Engineer: How does a small protein grip a surface that mixes grease with charge? This patch sets leucines and an isoleucine among acids, a lysine and polar side chains, so a binder must bury the first group without stranding the second. The target is a peptidylprolyl isomerase from Flavobacteriaceae, and the binder is a nanobody. Both chains are numbered sequentially from their first residue.

Target sequence: MKKLFTIIVLFIGVTTYSQDPLLQNSNAKVEMEAKELTNQYTAKLSLTGEQQLLFEQKVAEFLISRNKIEAKYSGKEKLNKLYKLQKEETAEMNDILTRPQLEVYKRVKLKFQPLDEVKTE

Starting nanobody: QVQLQESGGGLVQPGGSLRLSCAASGDISSLKYMGWYRQSPGKQRELVATIFRGGSTIHVYSVKGRFTISRENAKNAWYLQMNSLKPEDTGVYYCHAFSGDYGGSWGQGTQVTVSS

Backbone model:
Amino acid sequence: MKKLFTIIVLFIGVTTYSQDPLLQNSNAKVEMEAKELTNQYTAKLSLTGEQQLLFEQKVAEFLISRNKIEAKYSGKEKLNKLYKLQKEETAEMNDILTRPQLEVYKRVKLKFQPLDEVKTE
Amino acid sequence: QVQLQESGGGLVQPGGSLRLSCAASGDISSLKYMGWYRQSPGKQRELVATIFRGGSTIHVYSVKGRFTISRENAKNAWYLQMNSLKPEDTGVYYCHAFSGDYGGSWGQGTQVTVSS
């Protein structure tokens, strides 16, 4: 923590602008949610450092897609698209995770990333 | 265990292009994913782009639209096309491959310097 904090301070002249566009060009809520979810999954899945980087990036991409679906669709159509998105996310996590990690992922996903309630609009 | 060797780095002006190549010592068609990371002095290694066995890709936002990862399974190689390079793209670029077991394989790195 202290070493990482020191590195960030040295970065001020270099990093706040060009090195992590997820921090610059993404919704701050999506970035925080993706990091929080990745931390929760890291504990359950024992993710390696490289797995965490890929996992967090993938989660952020799916949260952006979820937000677009929720903004554009409603009712049953929204639910169907969210369900399809979840299936796609799971298939892509299969590429990142080992088989034992994927089995735990599928089990805990219902708790960490539940489908939203269908809304009328 | 697959051994990896990067090539294609160098010094380039802002706005220029480079193409990095990663040559693997064995068959890459069974790897779960392969990709590119970069590290600037005093910073942690960061993801740049990844291509998965099924062909889908991830590019981090700072490089989207400028960098493109691709692969050629028949040549046991993958590439990073880097266009519209900026000084902040400067760093050592490493290729990485993961087979789904422990850790992964890393190349030794190639220096990319973007300077006016």

Analyst: The structures are models, and the binding effects are predictions scored from those modelled interfaces; nothing here is measured. The site runs along target helices from Glu50 to Lys58 and from Asn94 to Ile96, then into a loop at Leu97 and Thr98. In the starting model, the binder's first loop brings Lys32 and Tyr33, its second brings Thr50, Phe52 and Ile58, and His96 in the third loop sits on target Glu50.

Engineer: Take the binder's second loop first, with Thr50 to Glu. The threonine rests against target Leu54. What does an acid do there?

Analyst: The variant ranks worse, so the starting nanobody remains the working design. The model no longer places residue 50 reliably, so there are no new contacts to read. A likely reason is that a charged side chain suits greasy Leu54 poorly, with target Glu50 also in the neighborhood.

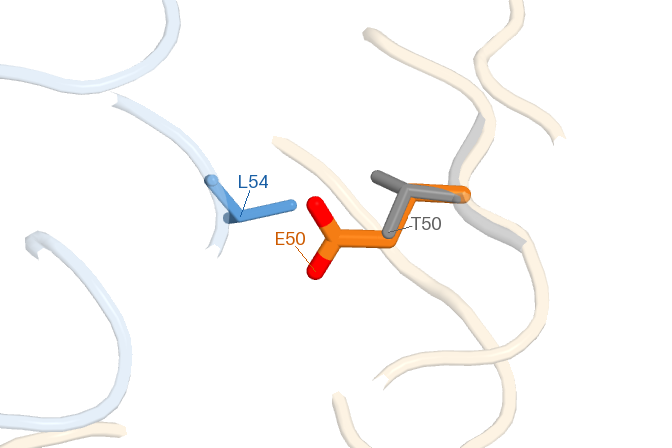
Thr50 to Glu, laid onto the earlier design's pose, near target Leu54; the old side chain is gray, the new one orange and the target blue. Here and below, any dashes link polar atoms that lie close in one sampled model; the text goes by what most predictions agree on, which may be fewer bonds.

Engineer: Next, three substitutions together: Phe52 to Leu, Ile58 to Phe and Gly104 to Pro. Phe52 touches target Lys58, Asp95 and Ile96; Ile58 touches Gln57 and Lys58. Gly104, in the third loop, has no steady contact.

Analyst: A large predicted gain. All three substitutions carry forward into the working design. The pose shifts: Leu52 now reaches Leu54 as well as Asp95 and Ile96, while Phe58 covers Leu53, Leu54 and Gln57. Binder Tyr37 gains a hydrogen bond to target Glu50, though His96 and Trp106 lose their packing there. Better burial of the leucines may contribute, but the three changes can't be credited separately, and Pro104 itself touches nothing steadily.

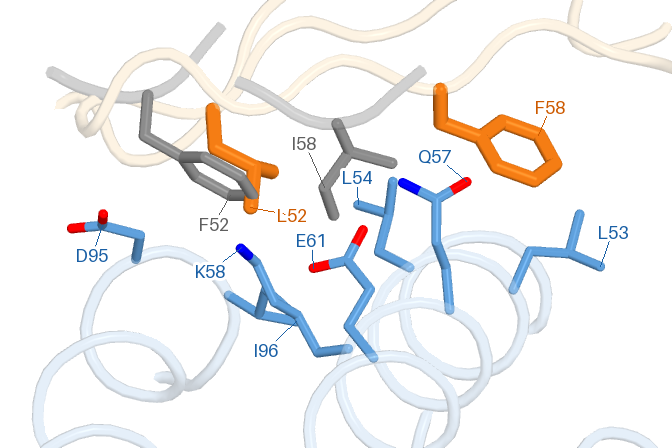
Phe52 to Leu and Ile58 to Phe, with target Leu53, Leu54, Gln57, Lys58, Glu61, Asp95 and Ile96.

Engineer: Now Tyr33 to Leu, Thr50 to Ser and Leu52 to Glu. Tyr33 lies against target Glu50, Leu54 and Ile96. Thr50 hydrogen-bonds to Glu50 and touches Leu54, and Leu52 covers Leu54, Asp95 and Ile96.

Analyst: Predicted binding is greatly reduced, and the working design stands. None of the three new side chains has a dependable position in the model. Putting an acid at 52, facing target Asp95 and two greasy residues, is a plausible problem, but the variant doesn't separate it from the other two changes.

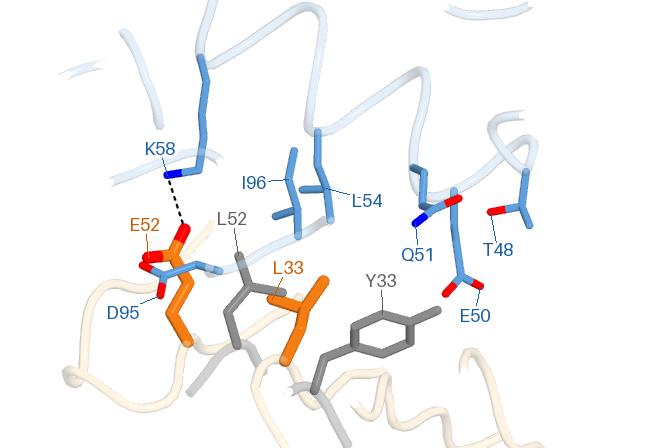
Tyr33 to Leu and Leu52 to Glu, with target Thr48, Glu50, Gln51, Leu54, Lys58, Asp95 and Ile96.

Engineer: A small one: Gly54 to Ser, in the second loop. The glycine's backbone hydrogen-bonds to target Asp95.

Analyst: This ranks worse, and Gly54 stays. The backbone hydrogen bond to Asp95 survives in the model, so the contacts don't explain the loss. One possibility is that even a small added side chain is unwelcome in this spot.

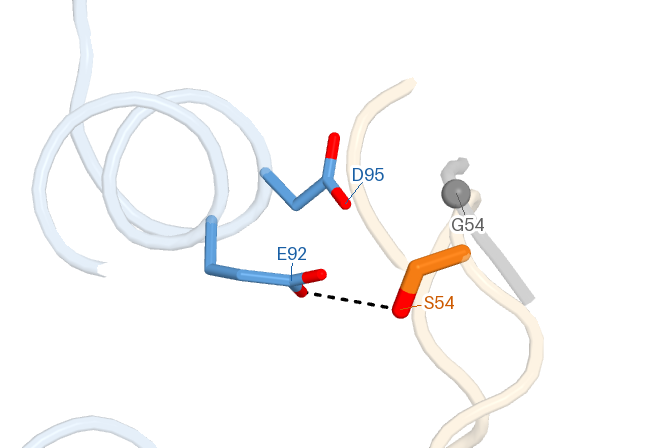
Gly54 to Ser, with target Glu92 and Asp95.

Engineer: What if Gly54 to Ser comes with Tyr33 to Phe and Thr57 to Ile? Tyr33 touches target Glu50, Leu54 and Ile96, while the backbones of Gly54 and Thr57 hydrogen-bond to Asp95 and Gln57 respectively.

Analyst: That combination also ranks worse than the working design, which is kept. Phe33 holds the tyrosine's contacts and adds Gln51, and Ser54 still hydrogen-bonds to Asp95. But the pose shifts, Ile57 loses its link to Gln57, and Thr50 loses its hydrogen bond to Glu50. Fewer polar links could account for the loss; which substitution matters most is unresolved.

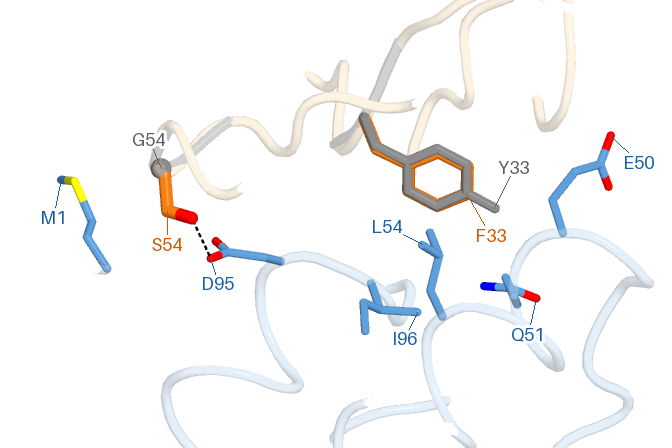
Tyr33 to Phe and Gly54 to Ser, with the old binder laid onto the new pose, near target Met1, Glu50, Gln51, Leu54, Asp95 and Ile96.

Engineer: Then Phe58 to Leu, alone. The phenylalanine covers target Leu53, Leu54 and Gln57.

Analyst: A predicted loss, so Phe58 is retained. Leu58 keeps only Leu54, and the framework residue Leu47 also loses its contact with target Glu50. The smaller, non-aromatic side chain probably covers too little of the helix.

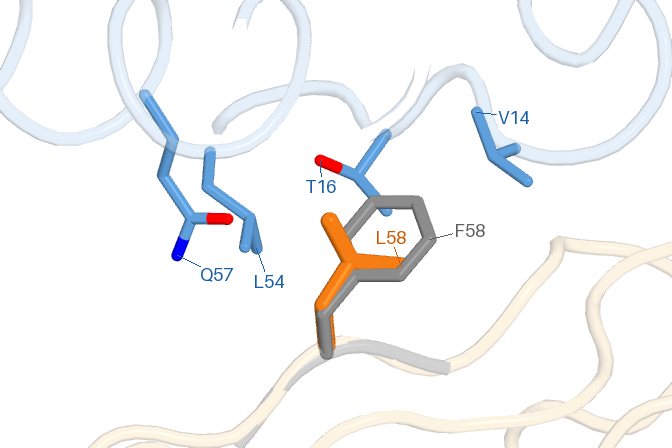
Phe58 to Leu, with the old binder laid onto the new pose, near target Val14, Thr16, Leu54 and Gln57.

Engineer: Three at once again: Tyr33 to Ala, His96 to Met and Phe98 to Leu. Tyr33 has its contacts with Glu50, Leu54 and Ile96, His96 hydrogen-bonds to target Glu50, and Phe98 rests on Thr98.

Analyst: The variant ranks far worse and is set aside. The model gives no trustworthy placement for any of the new residues. Together they remove two aromatic rings and a polar partner for Glu50, which may be too much to give up, though no single change can be blamed.

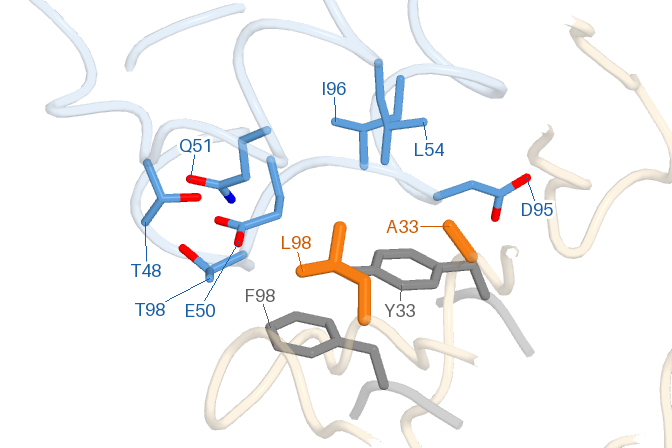
Tyr33 to Ala and Phe98 to Leu, with target Thr48, Glu50, Gln51, Leu54, Asp95, Ile96 and Thr98.

Engineer: Tyr102 to Arg, in the third loop. The tyrosine makes no steady contact with the target.

Analyst: It ranks far better, and Arg102 joins the working design. Yet the arginine doesn't touch the target steadily either. The only listed change is elsewhere: His96 now packs against target Glu50 too. That is a modest shift beside so large a predicted gain, so the contacts leave the cause open.

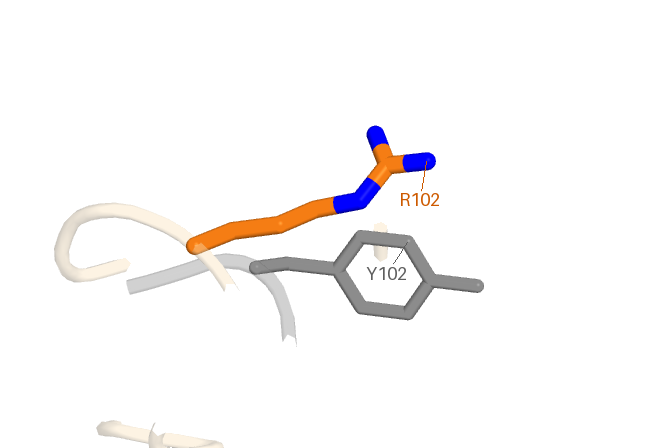
Tyr102 to Arg, with no target residue close enough to be drawn.

Engineer: Consider Ser56 to Trp, His96 to Glu and Gly100 to Pro. Ser56 hydrogen-bonds to target Lys58, His96 both hydrogen-bonds to and packs on Glu50, and Gly100 only grazes Thr98.

Analyst: Predicted binding falls sharply, and the working design is unchanged. No reliable pose emerges for the three positions. Glu96 would set acid against acid at target Glu50, a likely source of repulsion, but the bulky Trp56 and the stiff Pro100 arrive at the same time.

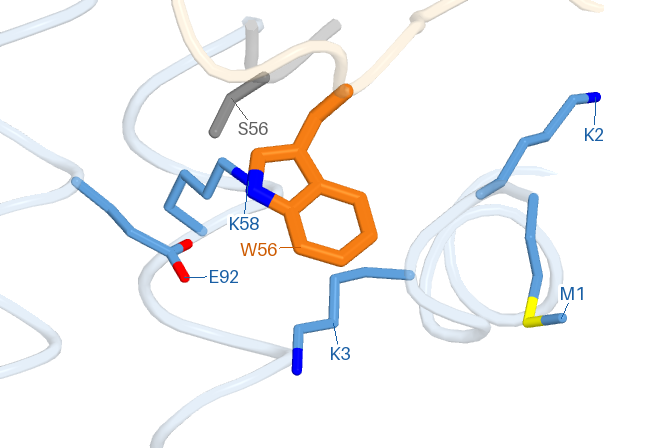
Ser56 to Trp, with target Met1, Lys2, Lys3, Lys58 and Glu92.

Engineer: And Lys32 to Met, Tyr33 to His and Phe58 to Leu? Lys32 hydrogen-bonds to Asn94 and to the backbone of Asn94 and Leu97, and packs on Asp95 and Leu97. Tyr33 and Phe58 hold their earlier contacts.

Analyst: Much worse in the ranking, so all three original residues remain. Their replacements can't be placed with confidence. Phe58 to Leu already carries a predicted loss by itself, but this one is larger. Methionine can't replace lysine's charge or hydrogen bonds, which may add to the damage; the share due to His33 is unknown.

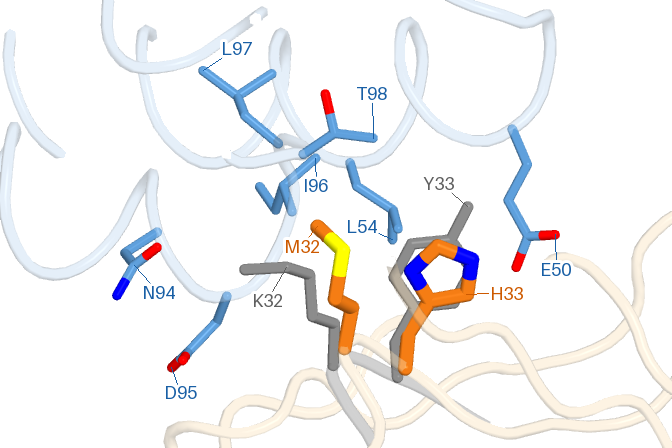
Lys32 to Met and Tyr33 to His, laid onto the earlier design's pose, near target Glu50, Leu54, Asn94, Asp95, Ile96, Leu97 and Thr98.

Engineer: Two glycines and an aromatic next: Gly54 to Asp, Gly55 to Tyr and Phe98 to Gly. Gly54's backbone bonds to Asp95, Gly55 has no steady contact, and Phe98 sits on target Thr98.

Analyst: A large predicted loss; none of these is adopted. The interface can't be modelled dependably at these positions. Asp54 would bring a negative charge toward target Asp95, which is a reasonable suspect, but the variant also adds a bulky ring at 55 and removes one at 98.

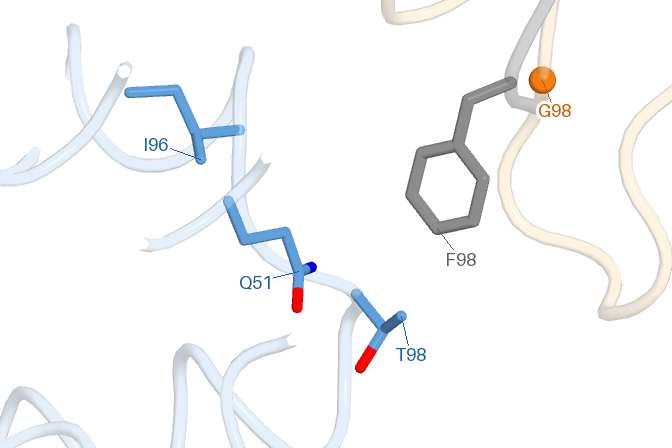
Phe98 to Gly, laid onto the earlier design's pose, near target Gln51, Ile96 and Thr98.

Engineer: Arg53 to Asp, by itself. The arginine forms a salt bridge with target Asp95 and packs on it.

Analyst: The variant ranks far worse, and Arg53 is kept. Asp53 has no reliable placement. Here the substitution stands alone, and the simplest inference is charge: an attractive pair becomes two acids facing each other.

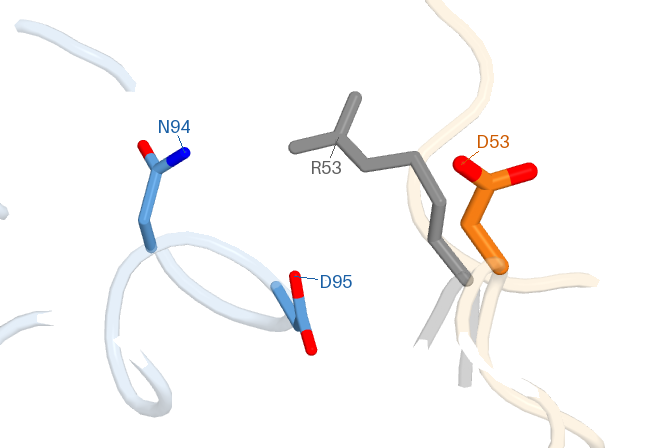
Arg53 to Asp, with target Asn94 and Asp95.

Engineer: If positive charge helps near acids, what about Lys32 to His, Gly54 to Arg and His96 to Arg? Lys32 bonds around Asn94 and Leu97, Gly54's backbone bonds to Asp95, and His96 bonds to and packs on target Glu50.

Analyst: Predicted binding is far weaker, so the working design stays put. The new salt bridges do form, Arg54 with Asp95 and Arg96 with Glu50. However, His32 loses its contacts with Leu97, and Thr50 and Leu47 lose theirs with Glu50. The added charge pairs apparently don't repay the lost contacts, though the three effects remain entangled.

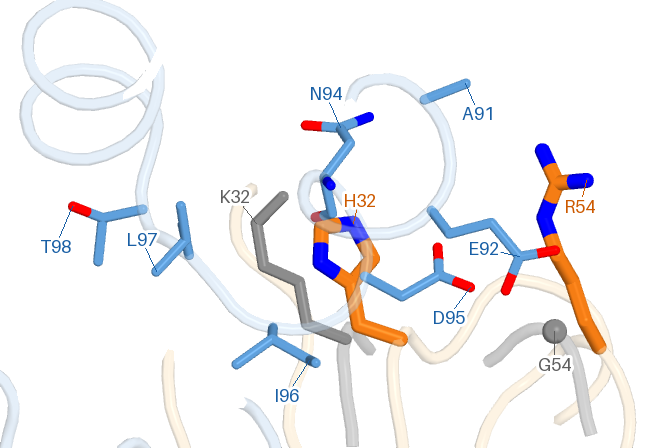
Lys32 to His and Gly54 to Arg, with target Ala91, Glu92, Asn94, Asp95, Ile96, Leu97 and Thr98.

Engineer: Tyr33 to Lys, then, as a single change. The tyrosine spans target Glu50, Leu54 and Ile96.

Analyst: It ranks far worse, and Tyr33 remains. The lysine isn't confidently positioned. Although Glu50 is acidic, Leu54 and Ile96 are greasy, and a charged chain without an aromatic ring is probably a poor match for them.

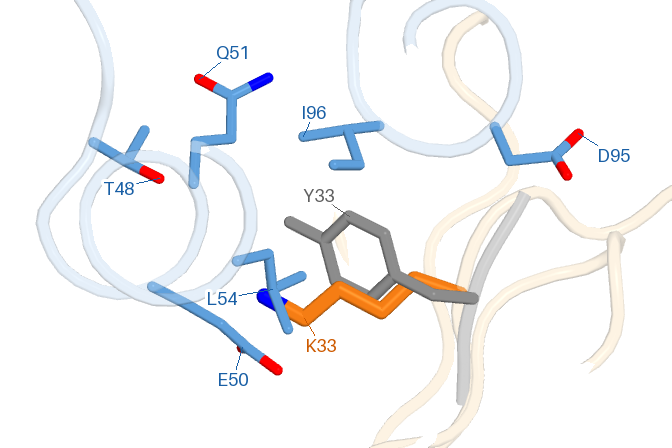
Tyr33 to Lys, laid onto the earlier design's pose, near target Thr48, Glu50, Gln51, Leu54, Asp95 and Ile96.

Engineer: Lys32 to Glu, Tyr33 to Asn and Thr57 to Ile? That touches the lysine's bonds at Asn94 and Leu97, the tyrosine's packing, and the Thr57 backbone bond to target Gln57.

Analyst: Another steep predicted loss, with nothing carried forward. The model fails to settle any of the three. Glu32 reverses a positive charge beside target Asp95, a likely penalty, but Asn33 also gives up the aromatic ring, so the blame can't be divided.

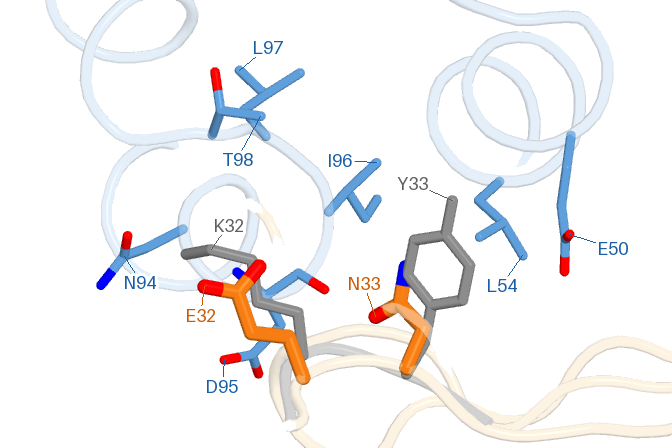
Tyr33 to Asn and Lys32 to Glu, laid onto the earlier design's pose, near target Glu50, Leu54, Asn94, Asp95, Ile96, Leu97 and Thr98.

Engineer: These look gentler on paper: Arg53 to Lys, Ser56 to Thr and His96 to Asn. The old residues pair with Asp95, hydrogen-bond to Lys58, and bond to and pack on Glu50, in that order.

Analyst: The variant nonetheless ranks far worse, and the working design holds. No dependable contacts can be read for the new residues. Lys53 keeps the charge and Thr56 the hydroxyl, so broad chemical similarity isn't enough for this combination. The cause within it stays unclear.

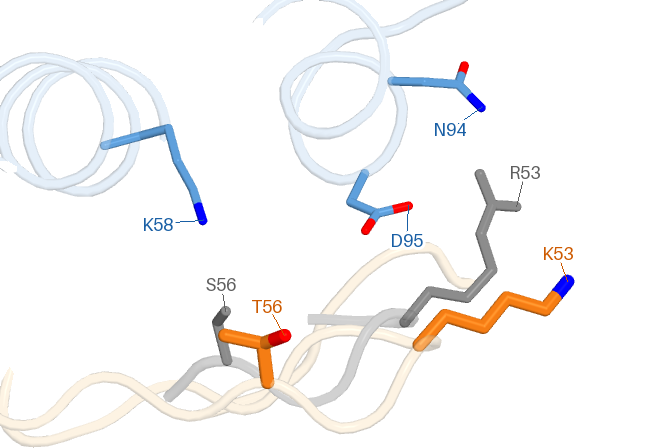
Ser56 to Thr and Arg53 to Lys, with target Lys58, Asn94 and Asp95.

Engineer: His96 to Arg alone, which separates it from its earlier partners. The histidine hydrogen-bonds to and packs on target Glu50.

Analyst: A large predicted loss even so, and His96 stays. Arg96 gains a salt bridge with Glu50, and Tyr33 gains a hydrogen bond there. In exchange, Thr50 loses its hydrogen bond to Glu50 and Phe98 its packing on target Thr98. The longer, charged side chain may disturb its neighbors more than its new pairing helps.

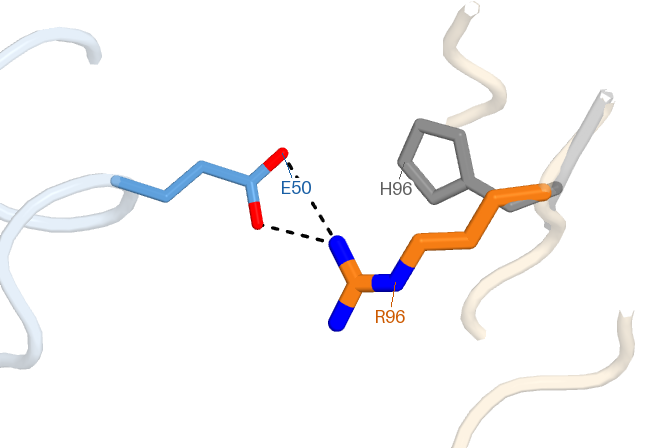
His96 to Arg, with the old binder laid onto the new pose, near target Glu50.

Engineer: Which design comes out best overall, and what separates it from the start?

Analyst: It is the working design with Leu52, Phe58, Arg102 and Pro104, and it ranks far better than the starting nanobody. The modelled interface is confident, but whether it truly binds is unknown.

Best-ranked design: QVQLQESGGGLVQPGGSLRLSCAASGDISSLKYMGWYRQSPGKQRELVATILRGGSTFHVYSVKGRFTISRENAKNAWYLQMNSLKPEDTGVYYCHAFSGDRGPSWGQGTQVTVSS

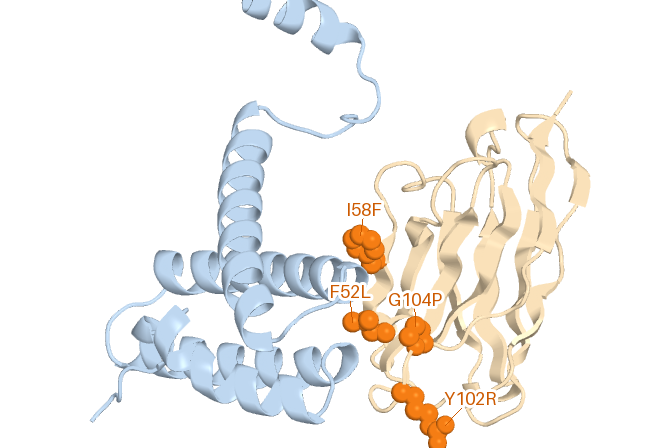
The whole final complex, with the target pale blue, the binder pale orange and the side chains that differ from the start as orange spheres.

Engineer: So what does this target want from a binder?

Analyst: The predictions favor greasy cover over Leu53, Leu54 and Ile96, framed by well-placed polar contacts. At binder position 58, a large aromatic is favored: Phe beats Leu in a direct comparison. Position 33 favors Tyr. Lys alone ranks far worse, and every other replacement also loses, though always in company. Leu at 52 belongs to a winning combination, while Glu there appears in a losing one.

Around target Asp95, the predictions favor Arg at 53 and Gly at 54. Reversing the charge at 53 is costly by itself, and so, less severely, is adding just a serine side chain at 54. Lys32 serves Asn94 and Leu97; its replacements all rank far worse, but none was tested alone.

Near target Glu50, keep His96 and Thr50. Arg at 96 shows that a new salt bridge needn't bring a predicted gain, and Glu at 50 ranks worse in the starting design. Ser56, Thr57 and Phe98 also make contacts worth preserving, though the evidence there comes only from combinations.

Arg102 is a reminder to look beyond direct contacts: it brings a large predicted gain without steadily touching the target. Pro104 doesn't touch it either, and its own contribution is unresolved. Above all, avoid acids facing Asp95 or Glu50, and avoid trading a settled network of contacts for one attractive new charge pair.